Substitutions in a minibinder against a Burkholderiales glutathione S-transferase family protein

Target sequence: AIEMWLGETYGVKSGLWPAEGTPERLQAMAWSTWSYVTYGAQLVRLQAARDLGTPDDAHGTAAHKGMDELLSLLDARLAAQPWMLGQSYSLVDLIVASVIGYSAYIGAPVASHPTTLAWLQKVQARPAMQIDA

Starting binder, 73 residues: MRDDDEEEEDEEEIERLMRLLRYFARLARRAPESSSPYVRFLMRLIIYALEEIVRSLEERIEEERRRRRRRRA

Predicted complex (target, then binder):
Amino acid sequence: AIEMWLGETYGVKSGLWPAEGTPERLQAMAWSTWSYVTYGAQLVRLQAARDLGTPDDAHGTAAHKGMDELLSLLDARLAAQPWMLGQSYSLVDLIVASVIGYSAYIGAPVASHPTTLAWLQKVQARPAMQIDA
Amino acid sequence: MRDDDEEEEDEEEIERLMRLLRYFARLARRAPESSSPYVRFLMRLIIYALEEIVRSLEERIEEERRRRRRRRA
């Protein structure tokens, strides 16, 4: 949400966000929303199971399977192009990779998706993502 | 003339973004210990986005300065 607003407000000039009115702008909004809402629903479910100390319970197991299926969609996109919007890195890569990376930290099966893992590692290596907040 | 206006706009944007960055950094440091790890992660994502944009704008300014130096040489 805030990151999308930052992209729209400050990122277009620098090439980090697609210009208004382009098909790429629709893709940026769709994939950012997918990461927060569709993938995020499974992530939150796994986090809740972990908070209870039972990450392998029915909810955690279902969340893990759900994320595995969703990661296959991401694999397909990243097999077709090097970055989420095509040939160039954008804030969509930052947004999606950050969510995927957090899910990996809590046990999502990202390592079973080598195309996604390689892309994740590329994004995580960027200096902006190595800032200790 | 036009190059000067563009650089001034970029510098003003960097200043606004640096204020936002300092604001979110303070919020992240003051987050209660009881805050969920996911909430802390989301605050960190905002900081990462700001840093990417600031670095990109700084690069634009530096590239423009290099172009001006080459034209004068």
């Amino acid at each position: 949400a805030i990151e999308m607003w930052l992209g729209e407000t400050y990122g277009v000039k620098s090439g980090l966000w697609p210009a208004e009115g382009t098909p790429e702008r629709l893709q940026a909004m769709a994939w950012s929303t997918w990461s927060y809402v569709t993938y995020g629903a499974q992530l939150v479910r796994l986090q809740a199971a972990r908070d209870l100390g039972t990450p392998d319970d029915a909810h955690g197991t279902a969340a893990h399977k759900g994320m595995d299926e969703l990661l296959s969609l991401l694999d397909a996109r990243l097999a077709a192009q090097p970055w989420m919007l095509g040939q160039s890195y954008s804030l969509v890569d930052l947004i999606v990779a950050s969510v995927i990376g957090y899910s990996a930290y809590i046990g999502a099966p990202v390592a079973s998706h080598p195309t996604t893992l390689a892309w994740l590692q590329k994004v995580q290596a960027r200096p902006a993502m190595q800032i200790d907040a | 003339m036009r190059d000067d206006d563009e650089e001034e706009e970029d510098e003003e944007e960097i200043e606004r973004l640096m204020r936002l960055l300092r604001y979110f950094a303070r919020l992240a440091r003051r987050a209660p210990e009881s805050s969920s790890p996911y909430v802390r992660f989301l605050m960190r994502l905002i900081i990462y986005a700001l840093e990417e944009i600031v670095r990109s704008l700084e690069e634009r300014i530096e590239e423009e300065r290099r172009r001006r130096r080459r034209r004068r040489a």

All structures and binding outcomes here are computed predictions, and none has been measured in an experiment.

1. In the binder, Asp10 forms a salt bridge with target Lys13, and Arg60 lies against Lys13 and Ser14 despite sharing the lysine's charge. What follows from changing aspartate 10 to asparagine and arginine 60 to glutamate? Result: The pair is predicted to weaken binding. Asn10 hydrogen-bonds to Lys13, while Glu60 only grazes it. Either the lost salt bridge or the lost arginine packing could be responsible.

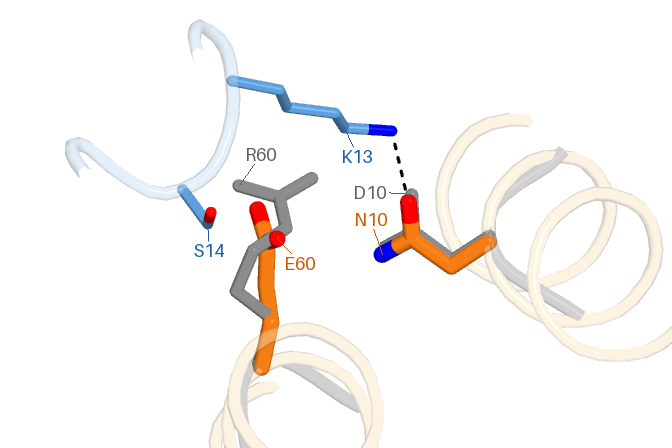
Aspartate 10 to asparagine and arginine 60 to glutamate near target Lys13 and Ser14, with old side chains gray, new ones orange and target residues blue. Here and below, any dashes link polar atoms that lie close in one sampled model; the text follows the consensus of the predictions, so the two can differ.

2. Binder Tyr38 rests against target Leu43, Val44 and Tyr102. What if tyrosine 38 to glycine accompanies arginine 60 to glutamate, at the Lys13 and Ser14 contact? Result: Weaker binding is predicted. The mutant cannot be placed reliably, so its contacts are unknown. Glycine removes a hydrophobic side chain and may loosen the helix, but its effect cannot be separated from the glutamate's.

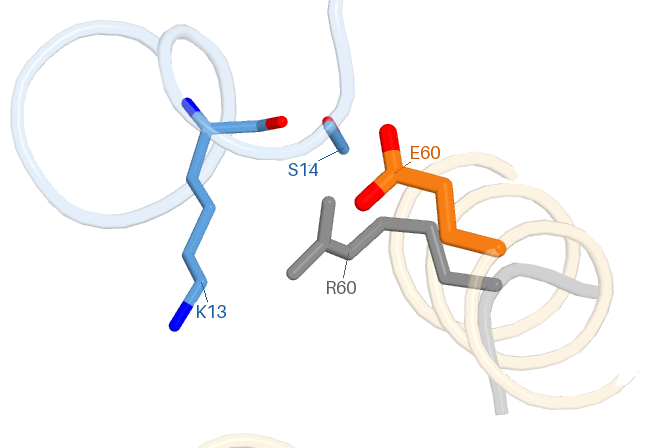
Arginine 60 to glutamate, with target Lys13 and Ser14.

3. Binder Ser56 hydrogen-bonds to target Ser14, including its backbone, and touches Leu16. How does serine 56 to tyrosine fare? Result: It is predicted to weaken binding. Tyr56 still touches Leu16 and hydrogen-bonds to target Arg126, but the bonds to Ser14 disappear, as does binder Arg60's contact there. Binder Arg55 also ends up near the like-charged Arg126. A small polar side chain probably fits this spot better.

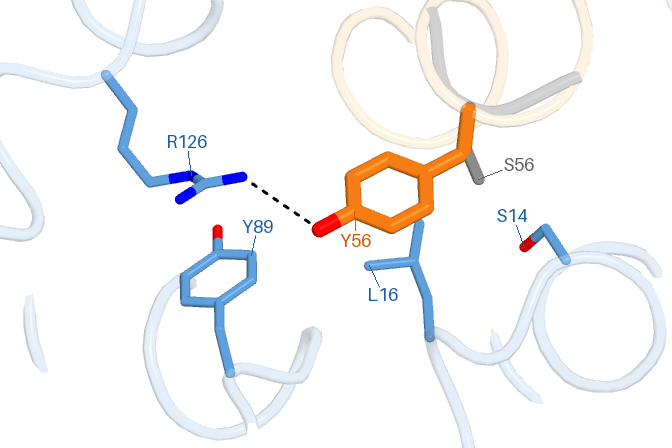
Serine 56 to tyrosine, with target Ser14, Leu16, Tyr89 and Arg126.

4. Binder Glu51 lies against target Ala128 and Ile131. What does glutamate 51 to tyrosine do? Result: Predicted binding is about the same, and the substitution is not kept. The ring holds both contacts and adds target Pro127, so touching more surface is not necessarily a gain.

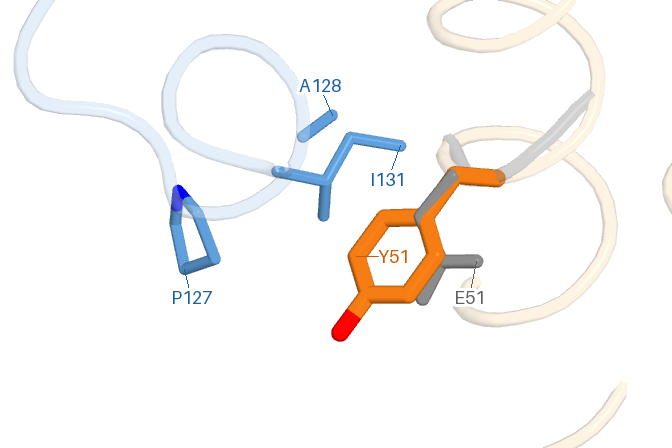
Glutamate 51 to tyrosine, with target Pro127, Ala128 and Ile131.

5. Binder Glu11 has no lasting target contact, whereas Tyr38 meets Leu43, Val44 and Tyr102. What about glutamate 11 to leucine with tyrosine 38 to leucine? Result: The mutant is predicted to bind much as before and is set aside. Leu11 stays out of the interface, and Leu38 retains only Tyr102. A smaller hydrophobic side chain seems adequate at position 38.

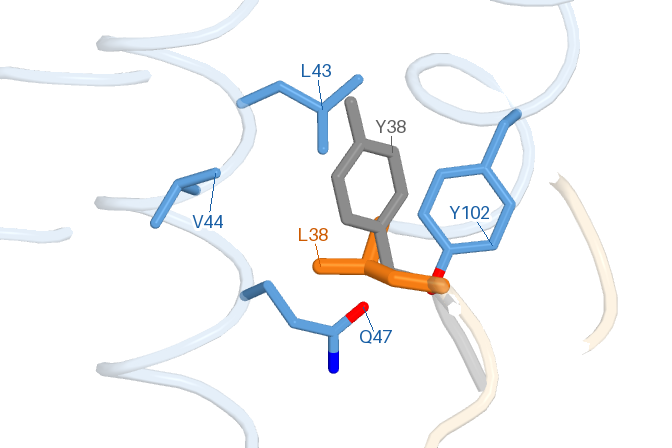
Tyrosine 38 to leucine, with target Leu43, Val44, Gln47 and Tyr102.

6. Binder Arg60 touches target Ser14 and the positively charged Lys13. What is the effect of arginine 60 to aspartate alone? Result: This is predicted to weaken binding. Asp60 just brushes Ser14 and forms no salt bridge. Like glutamate in the first mutant, it makes little contact, suggesting that arginine's reach outweighs its charge repulsion.

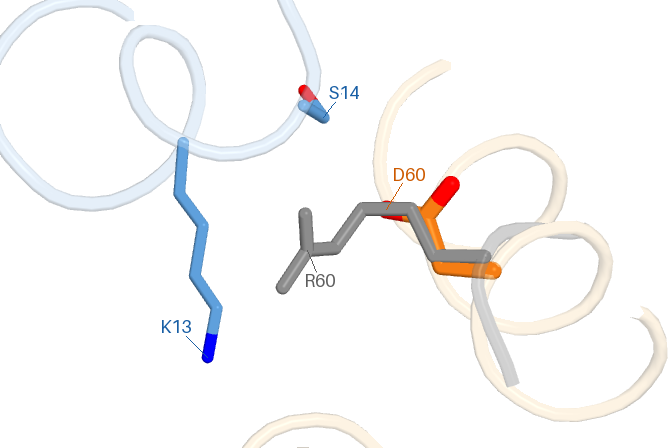
Arginine 60 to aspartate, with target Lys13 and Ser14.

7. Binder Arg16 grazes target Tyr10, and binder Phe41 sits against Ser98, Val99 and Tyr102. How do arginine 16 to methionine and phenylalanine 41 to tyrosine affect binding? Result: The prediction hardly moves, and neither is kept. Met16 remains marginal. Tyr41 gains a hydrogen bond to the Ser98 backbone but leaves Val99, perhaps an even trade.

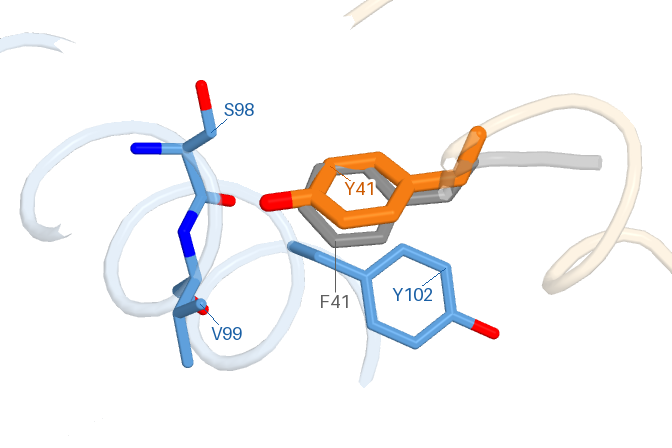
Phenylalanine 41 to tyrosine, with target Ser98, Val99 and Tyr102.

8. Binder Asp10 pairs with target Lys13. What happens on changing aspartate 10 to phenylalanine? Result: Binding is predicted to weaken. The ring leans on Lys13 without offering a counter-charge, and binder Glu13's salt bridge and Arg60's packing with that lysine also vanish. Together with the asparagine mutant, this suggests that position 10 benefits from an acid.

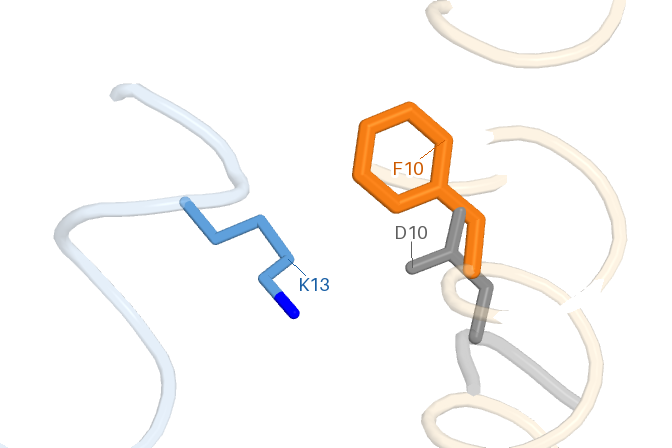
Aspartate 10 to phenylalanine, with target Lys13.

9. Binder Glu13 lies against target Tyr10 and forms a salt bridge with Lys13. What comes of glutamate 13 to glutamine? Result: The substitution is predicted to strengthen binding, making this the best design so far. Gln13 keeps the Tyr10 contact and hydrogen-bonds to Lys13. These contacts do not explain the gain, though removing a charge from a very acidic stretch of the binder's first helix may ease internal repulsion.

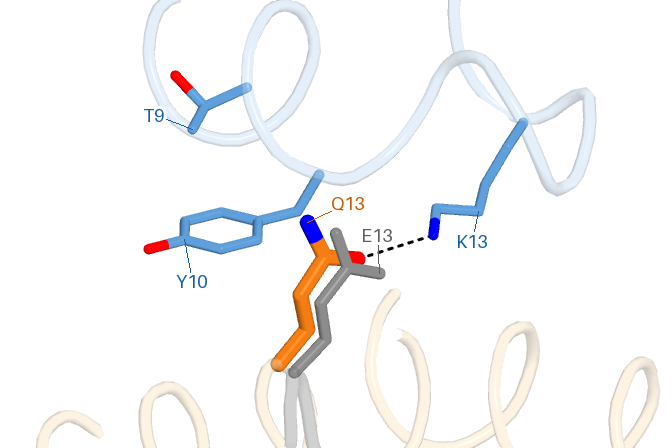
Glutamate 13 to glutamine, with target Thr9, Tyr10 and Lys13.

10. In this Gln13 binder, Glu9 brushes target Lys13, and Glu51 touches Ala128 and Ile131. What do glutamate 9 to glutamine and glutamate 51 to arginine bring? Result: Predicted binding stays level, and both are dropped. Gln9 makes no lasting contact. Arg51 keeps Ala128 and exchanges Ile131 for a hydrogen bond to the Pro127 backbone. Position 51 again appears tolerant.

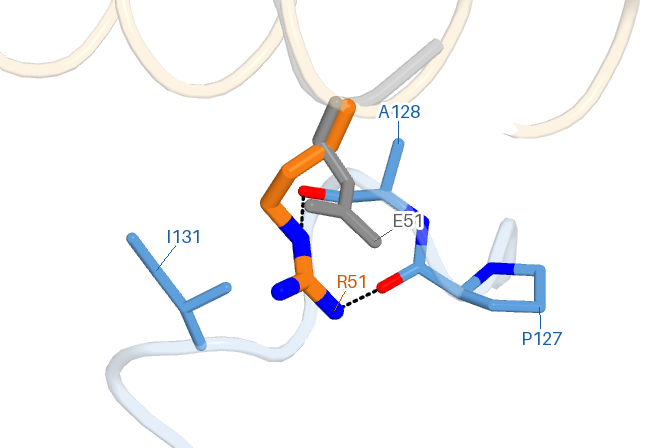
Glutamate 51 to arginine, with target Pro127, Ala128 and Ile131.

11. Binder Pro37, early in the second helix, grazes target Tyr102, while Ile53 nestles against Leu6, Tyr10 and Leu91. How does proline 37 to glycine with isoleucine 53 to leucine compare? Result: Stronger binding is predicted, and both substitutions enter the best design so far. Each residue touches the same partners as before, leaving the gain unexplained by contacts. Leucine suits helices better than isoleucine and may fit this hydrophobic patch more comfortably, but glycine could also contribute.

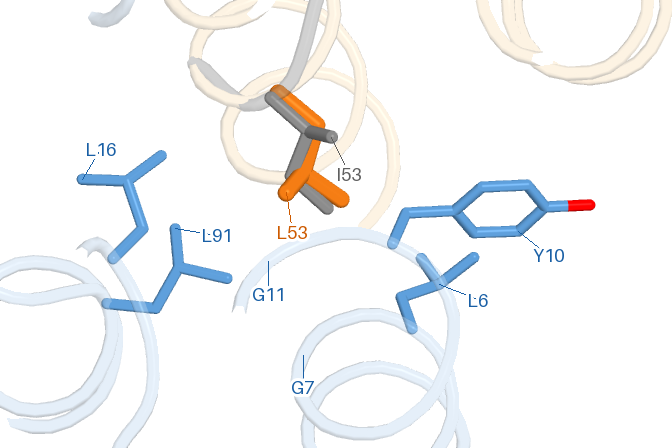
Isoleucine 53 to leucine, with target Leu6, Tyr10, Leu16 and Leu91.

12. Binder Tyr48 contacts target Leu94 and Met129, and the new Leu53 contacts Leu6, Tyr10 and Leu91. What follows from tyrosine 48 to phenylalanine with leucine 53 to proline? Result: The pair is predicted to weaken binding greatly, and no reliable bound arrangement emerges. Proline is the likelier cause, since it disrupts backbone hydrogen bonding in the main binding helix. Loss of the tyrosine hydroxyl is not tested separately.

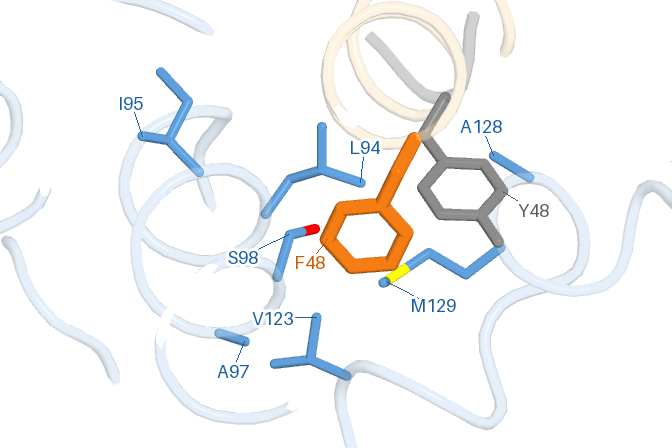
Tyrosine 48 to phenylalanine, with the mutant overlaid on the earlier design's pose near target Leu94, Ala128 and Met129.

13. In the best design so far, Leu45 touches target Glu3 and Ile46 touches target Ile2. What if leucine 45 to lysine joins isoleucine 46 to alanine? Result: Little change in binding is predicted, so neither is retained. Lys45 forms a salt bridge with Glu3 and reaches Ser98. Ala46 hydrogen-bonds to Glu3 through its backbone but loses Ile2. The polar gains may offset the lost hydrophobic contact.

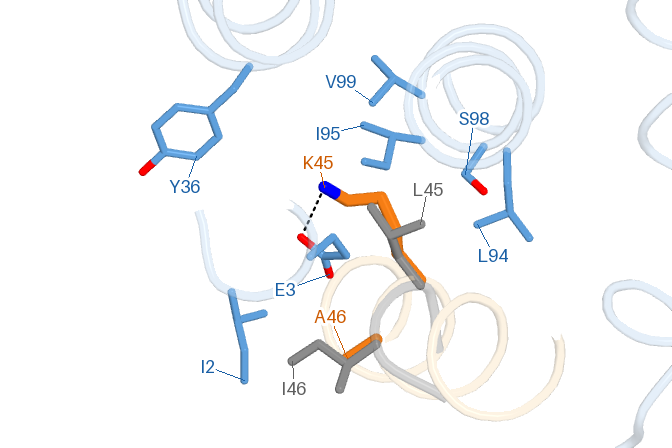
Leucine 45 to lysine and isoleucine 46 to alanine, with target Ile2, Glu3 and Ser98.

14. Binder Arg16 skims target Tyr10, and Leu45 rests on target Glu3. What is the effect of arginine 16 to glutamate with leucine 45 to histidine? Result: This mutant is predicted to strengthen binding and becomes the best design so far. Glu16 lies against Tyr10 and hydrogen-bonds to it, while His45 meets Ser98. Binder Phe41 shifts from Val99 to Gly101, Tyr38 leaves Val44, and Ile46 and Ile47 pick up Glu3 and Ala133, respectively. Either the new hydrogen bond or this repacking could account for the gain.

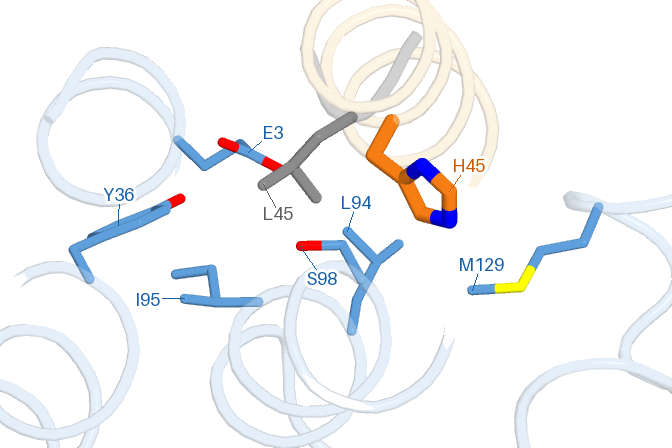
Leucine 45 to histidine, with target Glu3, Tyr36, Leu94 and Ser98.

15. Binder Ala28, in the first helix, has no lasting target contact. What does alanine 28 to phenylalanine do? Result: Predicted binding is essentially unchanged, and alanine stays. The ring makes no lasting contact either, which presumably explains the lack of effect.

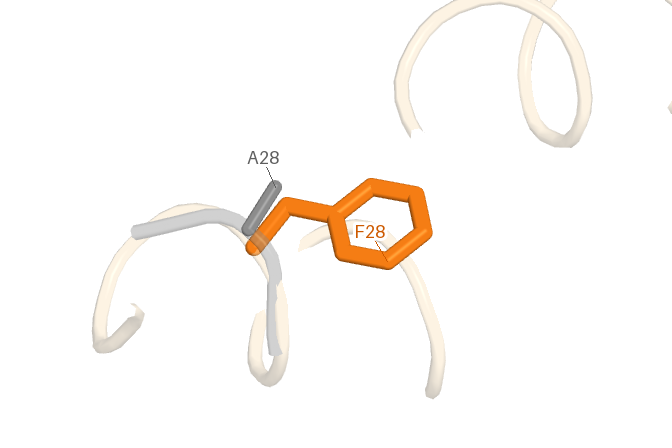
Alanine 28 to phenylalanine, with no target residue near enough to draw.

16. Binder Gly37 brushes target Tyr102, and Ile46 lies against Ile2 and Glu3. How do glycine 37 to glutamine and isoleucine 46 to glutamate fare together? Result: They are predicted to weaken binding. Gln37 touches and hydrogen-bonds to target Tyr105. Glu46 keeps Ile2 but brings a negative charge close to Glu3, and binder Phe24 loses Ile2. Repulsion is a plausible cause, consistent with uncharged alanine being tolerated at 46, although neither substitution is isolated.

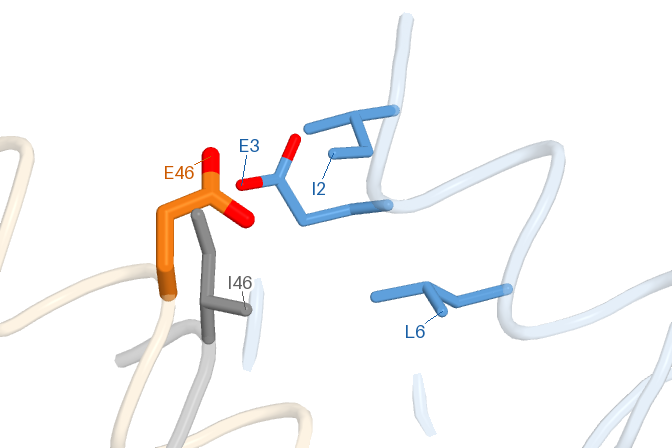
Isoleucine 46 to glutamate, with target Ile2, Glu3 and Leu6.

17. Binder Pro32, in the loop between the helices, has no lasting target contact. What comes of proline 32 to arginine? Result: Binding is predicted to weaken sharply, and proline stays. Arg32 touches target Ala133 and hydrogen-bonds to its backbone. However, binder Asp10 loses its salt bridge to Lys13, and Gln13 loses both Tyr10 and Lys13, while binder Leu21 and Phe24 now meet Tyr10. The first helix seems to have shifted, perhaps because proline held the loop in shape.

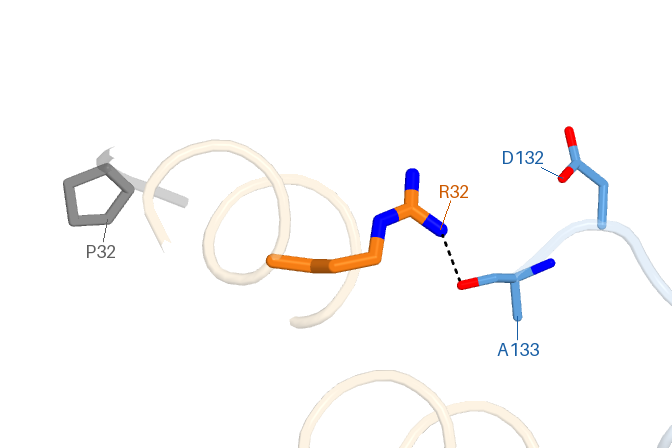
Proline 32 to arginine, with the old binder overlaid on the new pose near target Asp132 and Ala133.

The best design overall is mutant 14, which is predicted to bind far more strongly than the starting binder and has a confidently modelled interface. It carries glutamate 13 to glutamine, arginine 16 to glutamate, proline 37 to glycine, leucine 45 to histidine and isoleucine 53 to leucine.

Final binder: MRDDDEEEEDEEQIEELMRLLRYFARLARRAPESSSGYVRFLMRHIIYALEELVRSLEERIEEERRRRRRRRA

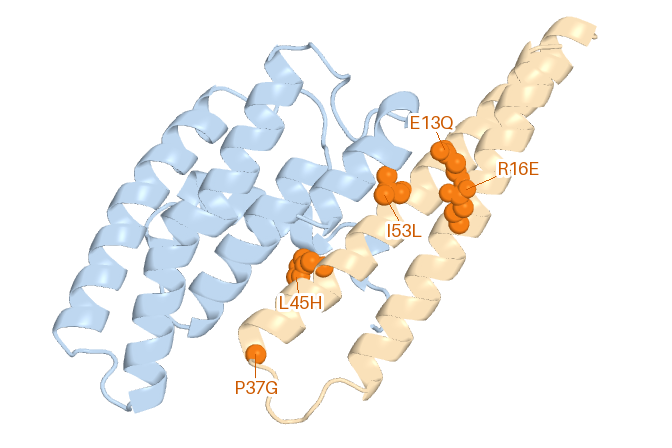
The whole final complex, with the target pale blue, the binder pale orange and side chains that differ from the start as orange spheres.

The predictions favor a binder whose second helix lays nonpolar side chains along the target: tyrosine or leucine at 38 and an aromatic ring at 41 against target Tyr102, Tyr48 against Leu94 and Met129, and Leu53 against Leu6, Tyr10 and Leu91. On that helix, binder His45 meets Ser98, and Glu52, never varied, pairs with target Arg126 and Tyr89.

Around target Tyr10, Lys13 and Ser14, they favor polar binder residues: an acid at 10, glutamine at 13, a small hydrogen-bonding serine at 56 and a long arginine at 60. Glu16 also belongs to the favored set, although, like Gly37, His45 and Leu53, it arrives only as part of a pair. Binder positions 28 and 51 appear permissive.

The predictions argue against an acid at binder position 60, bulk at 56 and replacing the loop's Pro32 with arginine. On evidence from paired substitutions, they also disfavor glycine at 38, proline at 53 and a negative charge at 46 beside target Glu3.